# Side-chain replacements in a nanobody against a Streptomyces RelE/ParE toxin

A surface that sets acidic side chains right beside hydrocarbon poses an awkward problem: a binder has to cover the greasy parts without stranding a charge or an amide away from water. Here that surface belongs to a Streptomyces RelE/ParE family toxin from a type II toxin-antitoxin system, and the binder is a nanobody. The structures and every change in binding described here are computed, and none has been checked by measurement.

Target sequence: MNDQQAPDPEWAWEYGAEPDWVVGDLPKEGRAAAEEVARELVVLASLGQDPGEGADVTNPQGLRVIAIGSLMVWYQVIDYRKRVYVQRVTWLG

Starting nanobody: QVQLQESGGGLVQPGGSLRLSCAASGTIVSRSLMGWYRQAPGKERELVASIFSRGFLLYAESVEGRFTISRDNVKNTLYLQMNSLKPEDTAMYYCRDFRYNSWGQGTQVTVSS

The predicted pose of the binder on its target:
């Protein structure tokens, strides 16, 4: 068997539940801001970096939060799936 | 077509300060995920500081409290203010635009007595 490089699935983000449950009551600019943050979290997660708080750095599956201005994004980084899951968003706009 | 040009490196004594600049074209620094990396001889390149498009700042533990990343929208330039420099900060410093995976050519920082 060729000892091929392990597949390198592209890191991505997804909502952790139905999008309407997570961001459905946000205005369009709030949802756009959350998704922009999610994309940047993916980039950093792919490099082994996670700026969120509340996280146990030895447990990469723990829930984390990042707050930027009026936006809070609650997320999980699931390394073996190469995914950032956005679980909750608050927008105080 | 993104071009990044670092400057501001040099020789400095321990405890000194330097401010690095990264002038950019082909990208808008104030709307981009940007970062500073460094590479010491014989070591792997490491992320030192980054700034999210919306302004959140992230630092490596080894530089937190001593280094400050910032940006100037008018000059389209990313900065790294480095204070309380130590010999272990000696490295080539690079700026990076993560979206386009673009790097500058680097600027050398040498901290020695």

Numbering runs sequentially along each chain and follows no antibody scheme. On the target, a helix presents the acids E36 and E40 among A33, V37, L41, V43, L44 and L47. Strand residues I66 and I68 add more hydrocarbon, and a loop contributes Q49, D50 and P51. Each round makes replacements in the incumbent, the best nanobody so far, and is judged against it.

Round 1. S53D alters a CDR2 serine that hydrogen-bonds to target E36 and E40. In this mutant, predicted binding is sharply diminished, and no reliable pose emerges. The likely cause is repulsion, since a hydroxyl that can donate to carboxylates has become a carboxylate itself.

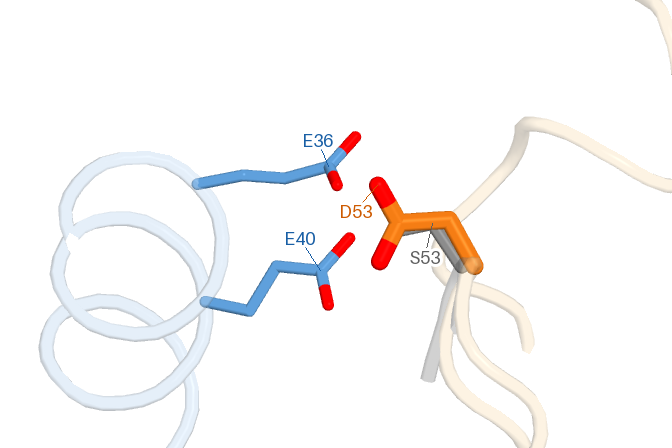
S53D laid onto the earlier pose beside target E36 and E40, with the old side chain gray, the new one orange and target residues blue. Here and below, any dashes link polar atoms that lie close in one sampled model; a bond that most other predictions lack is treated as absent in the text.

Round 2. F56L replaces the CDR2 ring that rests against target P51, I66 and I68. Once it is made, the modelled interaction is badly undermined, and the nanobody cannot be placed with confidence. Leucine is still hydrophobic, so the patch may need the flat shape of a ring.

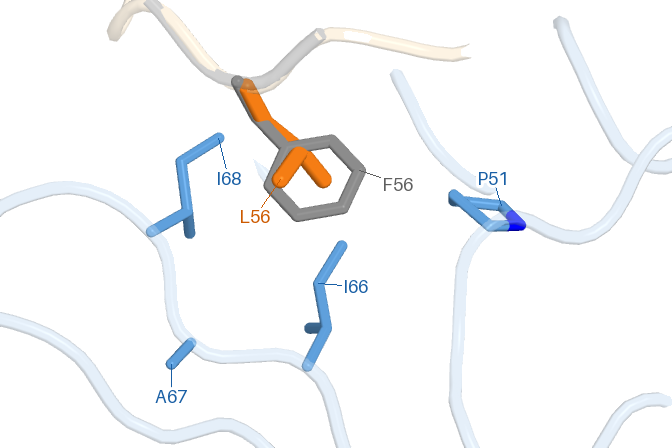
F56L with target P51, I66, A67 and I68.

Round 3. L58Q changes a CDR2 leucine that touches target P51. Applied to the incumbent, it is predicted to favor binding strongly, and it is carried forward. Glutamine also lies against P51, so the contacts do not explain the gain. An amide may simply be more comfortable beside the target's polar Q49 and D50.

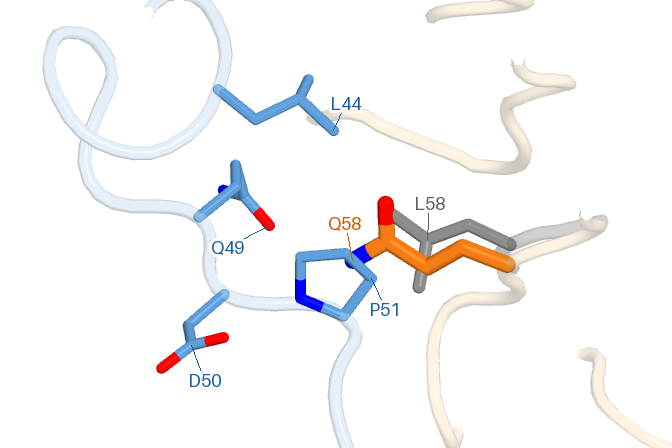
L58Q with target L44, Q49, D50 and P51.

Round 4. F52M replaces the CDR2 phenylalanine seated among target E40, L41, L44, P51 and I66. The mutant shows enhanced binding in the prediction and becomes the incumbent. Methionine contacts target V37, I66 and I68, while binder Q58 gains a hydrogen bond to target Q49. A flexible chain probably adapts to the space between helix and strand better than a rigid ring.

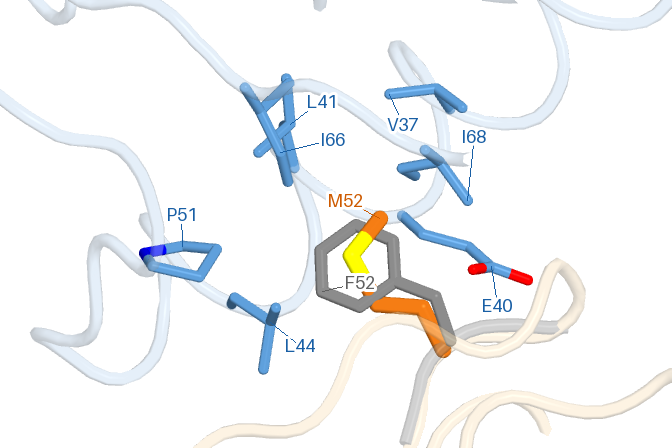
F52M among target V37, E40, L41, L44, P51, I66 and I68.

Round 5. Q58R exchanges the glutamine that now bonds to target Q49 and touches P51. With this replacement, the computed interaction is severely weakened. Arginine keeps the P51 contact and reaches the backbone of target D50, but it gives up Q49 and forms no salt bridge. I suspect it brings more length and charge than this spot can use.

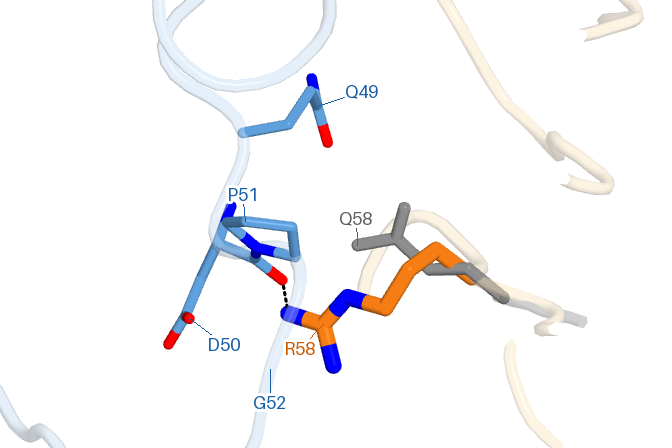
Q58R beside target Q49, D50 and P51.

Round 6. R54Y+R96M replaces two arginines: R54 in CDR2, which salt-bridges target E36 and lies against A33 and I68, and R96 in CDR3, which hydrogen-bonds to the backbone of target Q5. The pair is predicted to disfavor binding heavily. Tyrosine covers A33, E36 and I68 without the salt bridge, and methionine at 96 finds no stable contact. Either loss could be responsible.

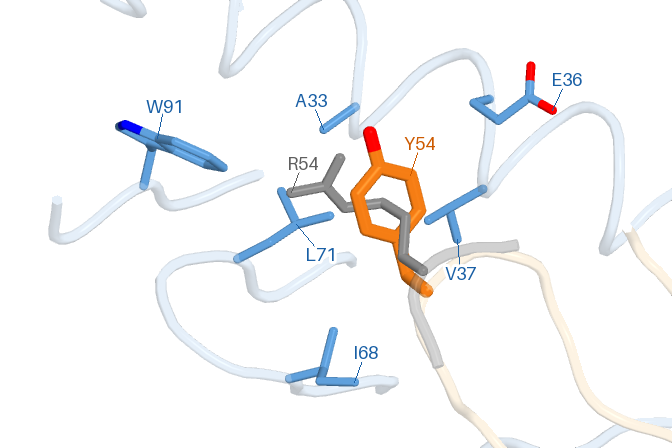
R54Y with target A33, E36, V37 and I68.

Round 7. R54G, on its own, strips away the side chain that pairs with target E36 and covers A33 and I68. Predicted binding of the mutant is greatly diminished. Glycine only grazes target E40 and I68, and binder S53 also loses its bond to E36. Arginine seems to contribute both charge and nonpolar surface, though glycine may also loosen the loop.

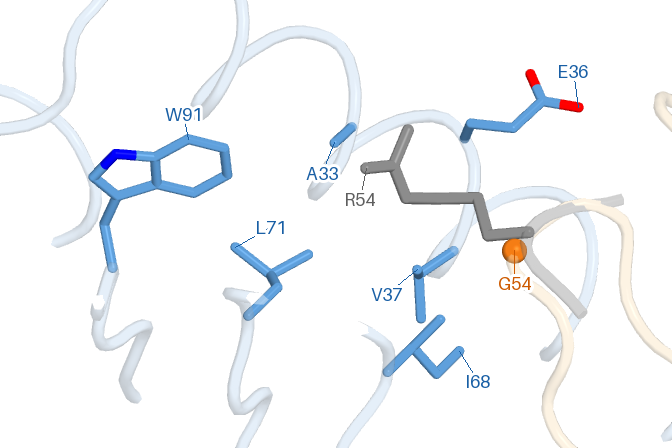
R54G with target A33, E36, V37 and I68.

Round 8. S53Y puts a large phenol in place of the serine bonded to target E36 and E40. Once it is made, the modelled interaction is deeply undermined, leaving no trustworthy pose. Tyrosine has a hydroxyl too, but carries it far from the backbone, and there is probably no room for the ring against the helix.

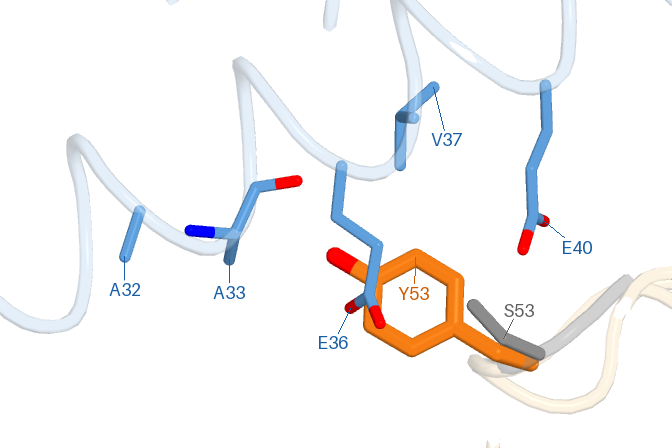
S53Y laid onto the earlier pose, near target A33, E36, V37 and E40.

Round 9. R96L changes only the CDR3 arginine that bonds to the backbone of target Q5. Applied to the incumbent, it strongly disfavors predicted binding. Leucine makes no lasting contact with the target. With no donor in its side chain, it presumably cannot help hold the target's N-terminal segment.

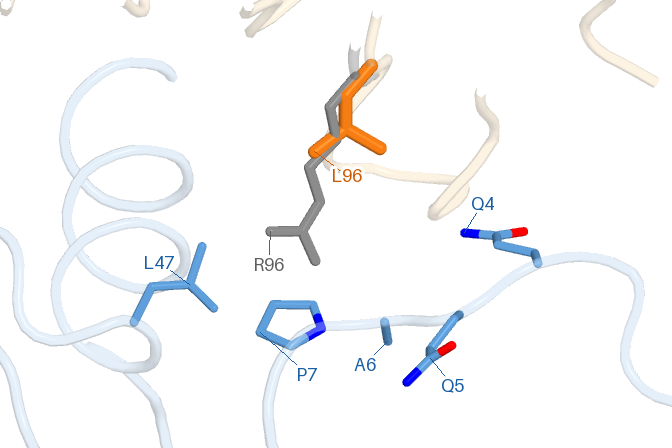
R96L near target Q4, Q5, A6 and P7.

Round 10. F98V shrinks the CDR3 side chain that lies on target V43 and L47. Predicted binding is roughly preserved in this mutant, and the incumbent stays. Valine just brushes target P7, V43 and L47, and binder Q58 loses its bond to target Q49, while binder R99 picks up a contact with V43. That may compensate, or the phenyl ring may have been adding little.

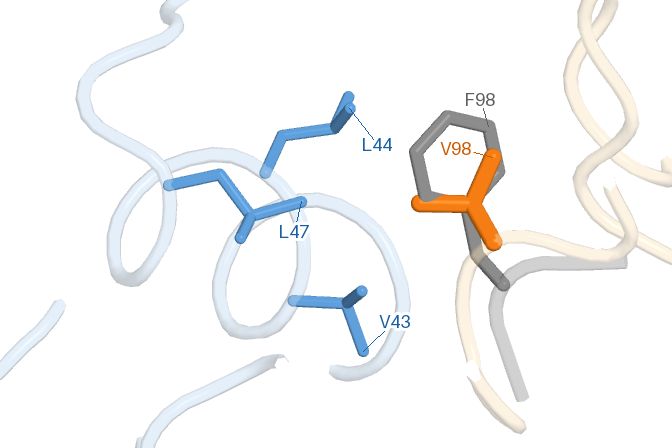
F98V with target V43, L44 and L47.

Round 11. M52F+S53T restores phenylalanine where methionine touches target V37, I66 and I68, and adds a methyl to the serine bonded to E36 and E40. Once both are made, the computed interaction is much weaker. The pose shifts, and threonine bonds to E40 but no longer to E36. Binder R54 loses its salt bridge, and binder L33 and L47 lose contact with target L44 and Q49, respectively. Phenylalanine was already the poorer choice in round 4, so threonine's share is uncertain, but together they may crowd the helix.

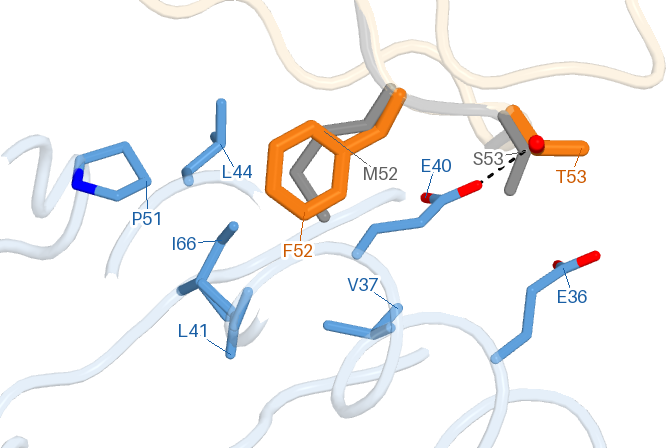
M52F+S53T with target E36, V37, E40, L41, L44, P51 and I66.

Round 12. Q58T shortens the residue that bonds to target Q49 and touches P51. This is predicted to disfavor binding. Threonine retains P51 and loses Q49, suggesting that polarity needs glutamine's reach to be useful here. The bond is unlikely to be the whole story, since it vanished in round 10 at no clear cost.

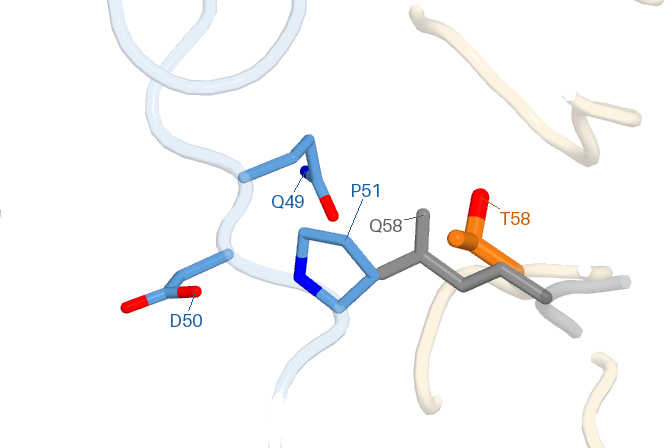
Q58T beside target Q49, D50 and P51.

Round 13. S32T+N101D alters a CDR1 serine that hardly reaches target E40 and a CDR3 asparagine resting on target A6 and P7. The double mutant's predicted binding is diminished. Threonine remains peripheral, while aspartate keeps only a faint contact with P7. An extra negative charge may be unwelcome near this acidic target, but the two effects cannot be separated.

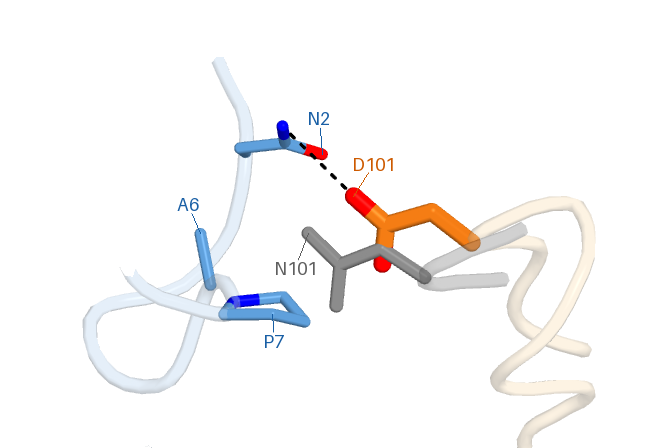
N101D with target N2, A6 and P7.

Round 14. S32K places a positive charge at the CDR1 position that only skims target E40. With it, the modelled interaction is severely undermined. Lysine also scarcely meets E40 and forms no salt bridge. The contacts do not account for so large a loss; the shape of CDR1 may be affected.

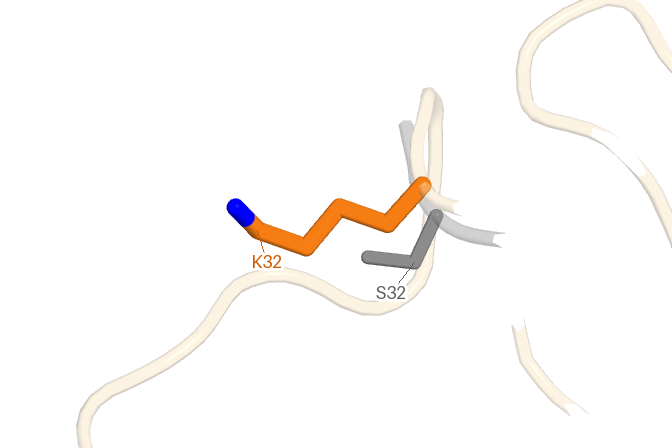
S32K, with no target residue close enough to be drawn.

Round 15. S32T+F56P changes the same peripheral serine along with the ring on target P51, I66 and I68. Applied together, they strongly disfavor predicted binding, and no dependable pose is found. Proline removes the aromatic face and constrains the CDR2 backbone. Given round 2 it is the likelier cause, though it is not tested alone.

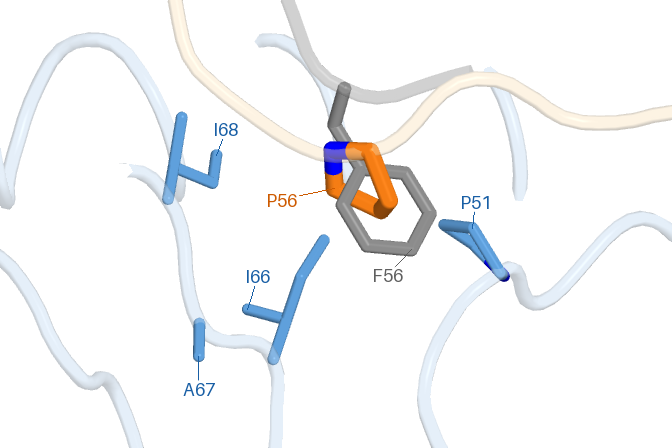
F56P laid onto the earlier pose, near target P51, I66, A67 and I68.

Round 16. R96H offers an imidazole in place of the arginine bonded to the backbone of target Q5. The mutant's computed binding is diminished. Like methionine and leucine before it, histidine holds no persistent contact. It can donate a hydrogen bond, but is probably too short to make this one.

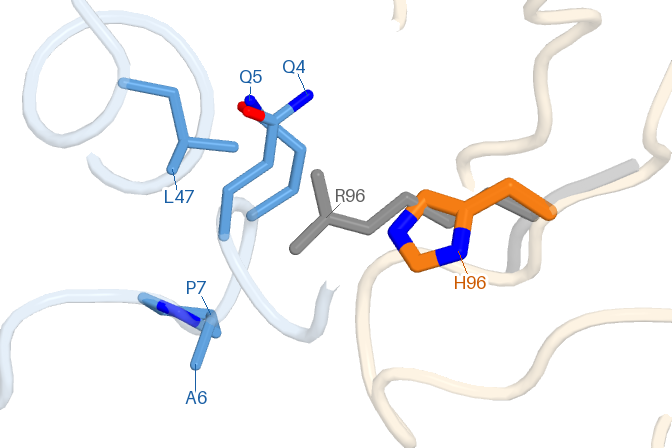
R96H near target Q4, Q5, A6 and P7.

Round 17. F56H+F98Y replaces the phenylalanine on target P51, I66 and I68 and the one on target V43 and L47. Once both are made, the predicted interaction is strengthened, and this becomes the incumbent. Histidine stays against I66 and I68 and hydrogen-bonds to the P51 backbone. Tyrosine keeps V43 and L47, adds L44 and bonds to target Q49, as binder S50 now does too. Each seems to preserve a ring's packing while adding a polar partner, but neither can be credited alone.

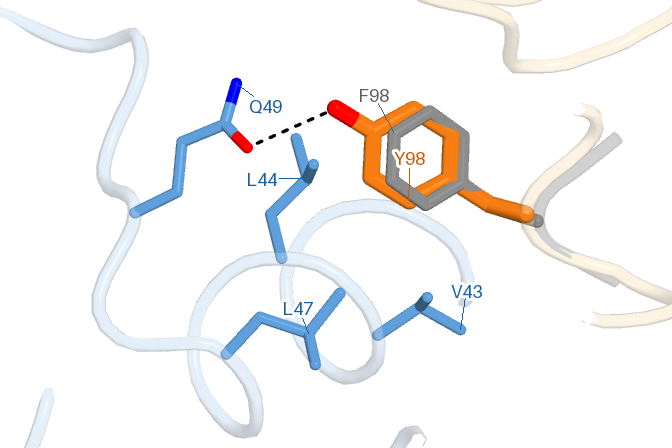
F98Y with target V43, L44, L47 and Q49.

Round 18. R54Q neutralizes the arginine that salt-bridges target E36 and lies along A33, E36 and I68. Applied to the incumbent, it is predicted to disfavor binding. Glutamine still touches A33 and I68 and bonds to the A33 backbone, but lets go of E36. As with tyrosine and glycine, the missing charge pair is a plausible cause.

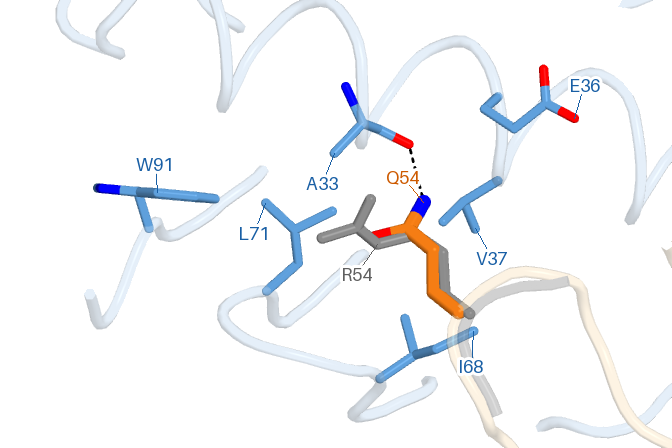
R54Q with target A33, E36, V37 and I68.

The best design overall comes from round 17 and carries F52M+F56H+L58Q+F98Y. It is predicted to bind far better than the starting nanobody, with a confidently modelled interface.

Final nanobody: QVQLQESGGGLVQPGGSLRLSCAASGTIVSRSLMGWYRQAPGKERELVASIMSRGHLQYAESVEGRFTISRDNVKNTLYLQMNSLKPEDTAMYYCRDYRYNSWGQGTQVTVSS

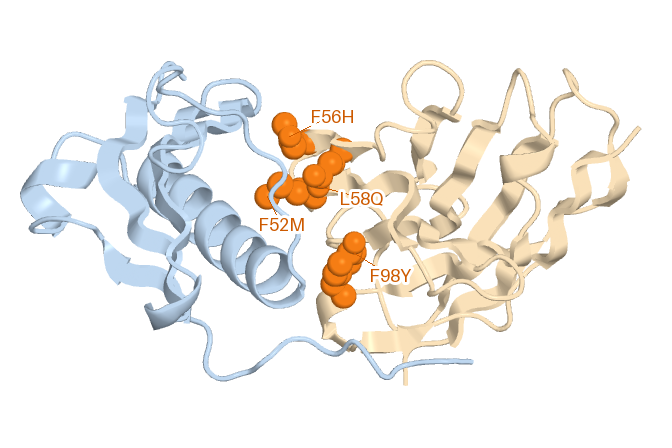
The whole final complex, with the target pale blue, the binder pale orange and the side chains that differ from the start as orange spheres.

The predictions favor an interface built mainly on CDR2. Facing target E36 and E40, they prefer a small hydroxyl, serine, at binder position 53 and arginine at 54. Against the hydrocarbon of the target's helix and strand, they prefer a flexible methionine at 52 and a flat ring at 56. Along the target's Q49 to P51 loop, they favor neutral hydrogen-bonding groups: glutamine at 58, with histidine at 56 and tyrosine at 98 as a pair. Binder position 96 does best with arginine, which reaches the backbone of target Q5.

The predictions argue against an acid or a bulky residue at binder position 53, loss of the aromatic ring at 56, and removal of either arginine. They also discourage lysine at 32 and arginine at 58, so a positive charge is no automatic benefit on this acidic target. The best modelled design keeps the nonpolar patches covered and places polar groups where a specific partner is within reach.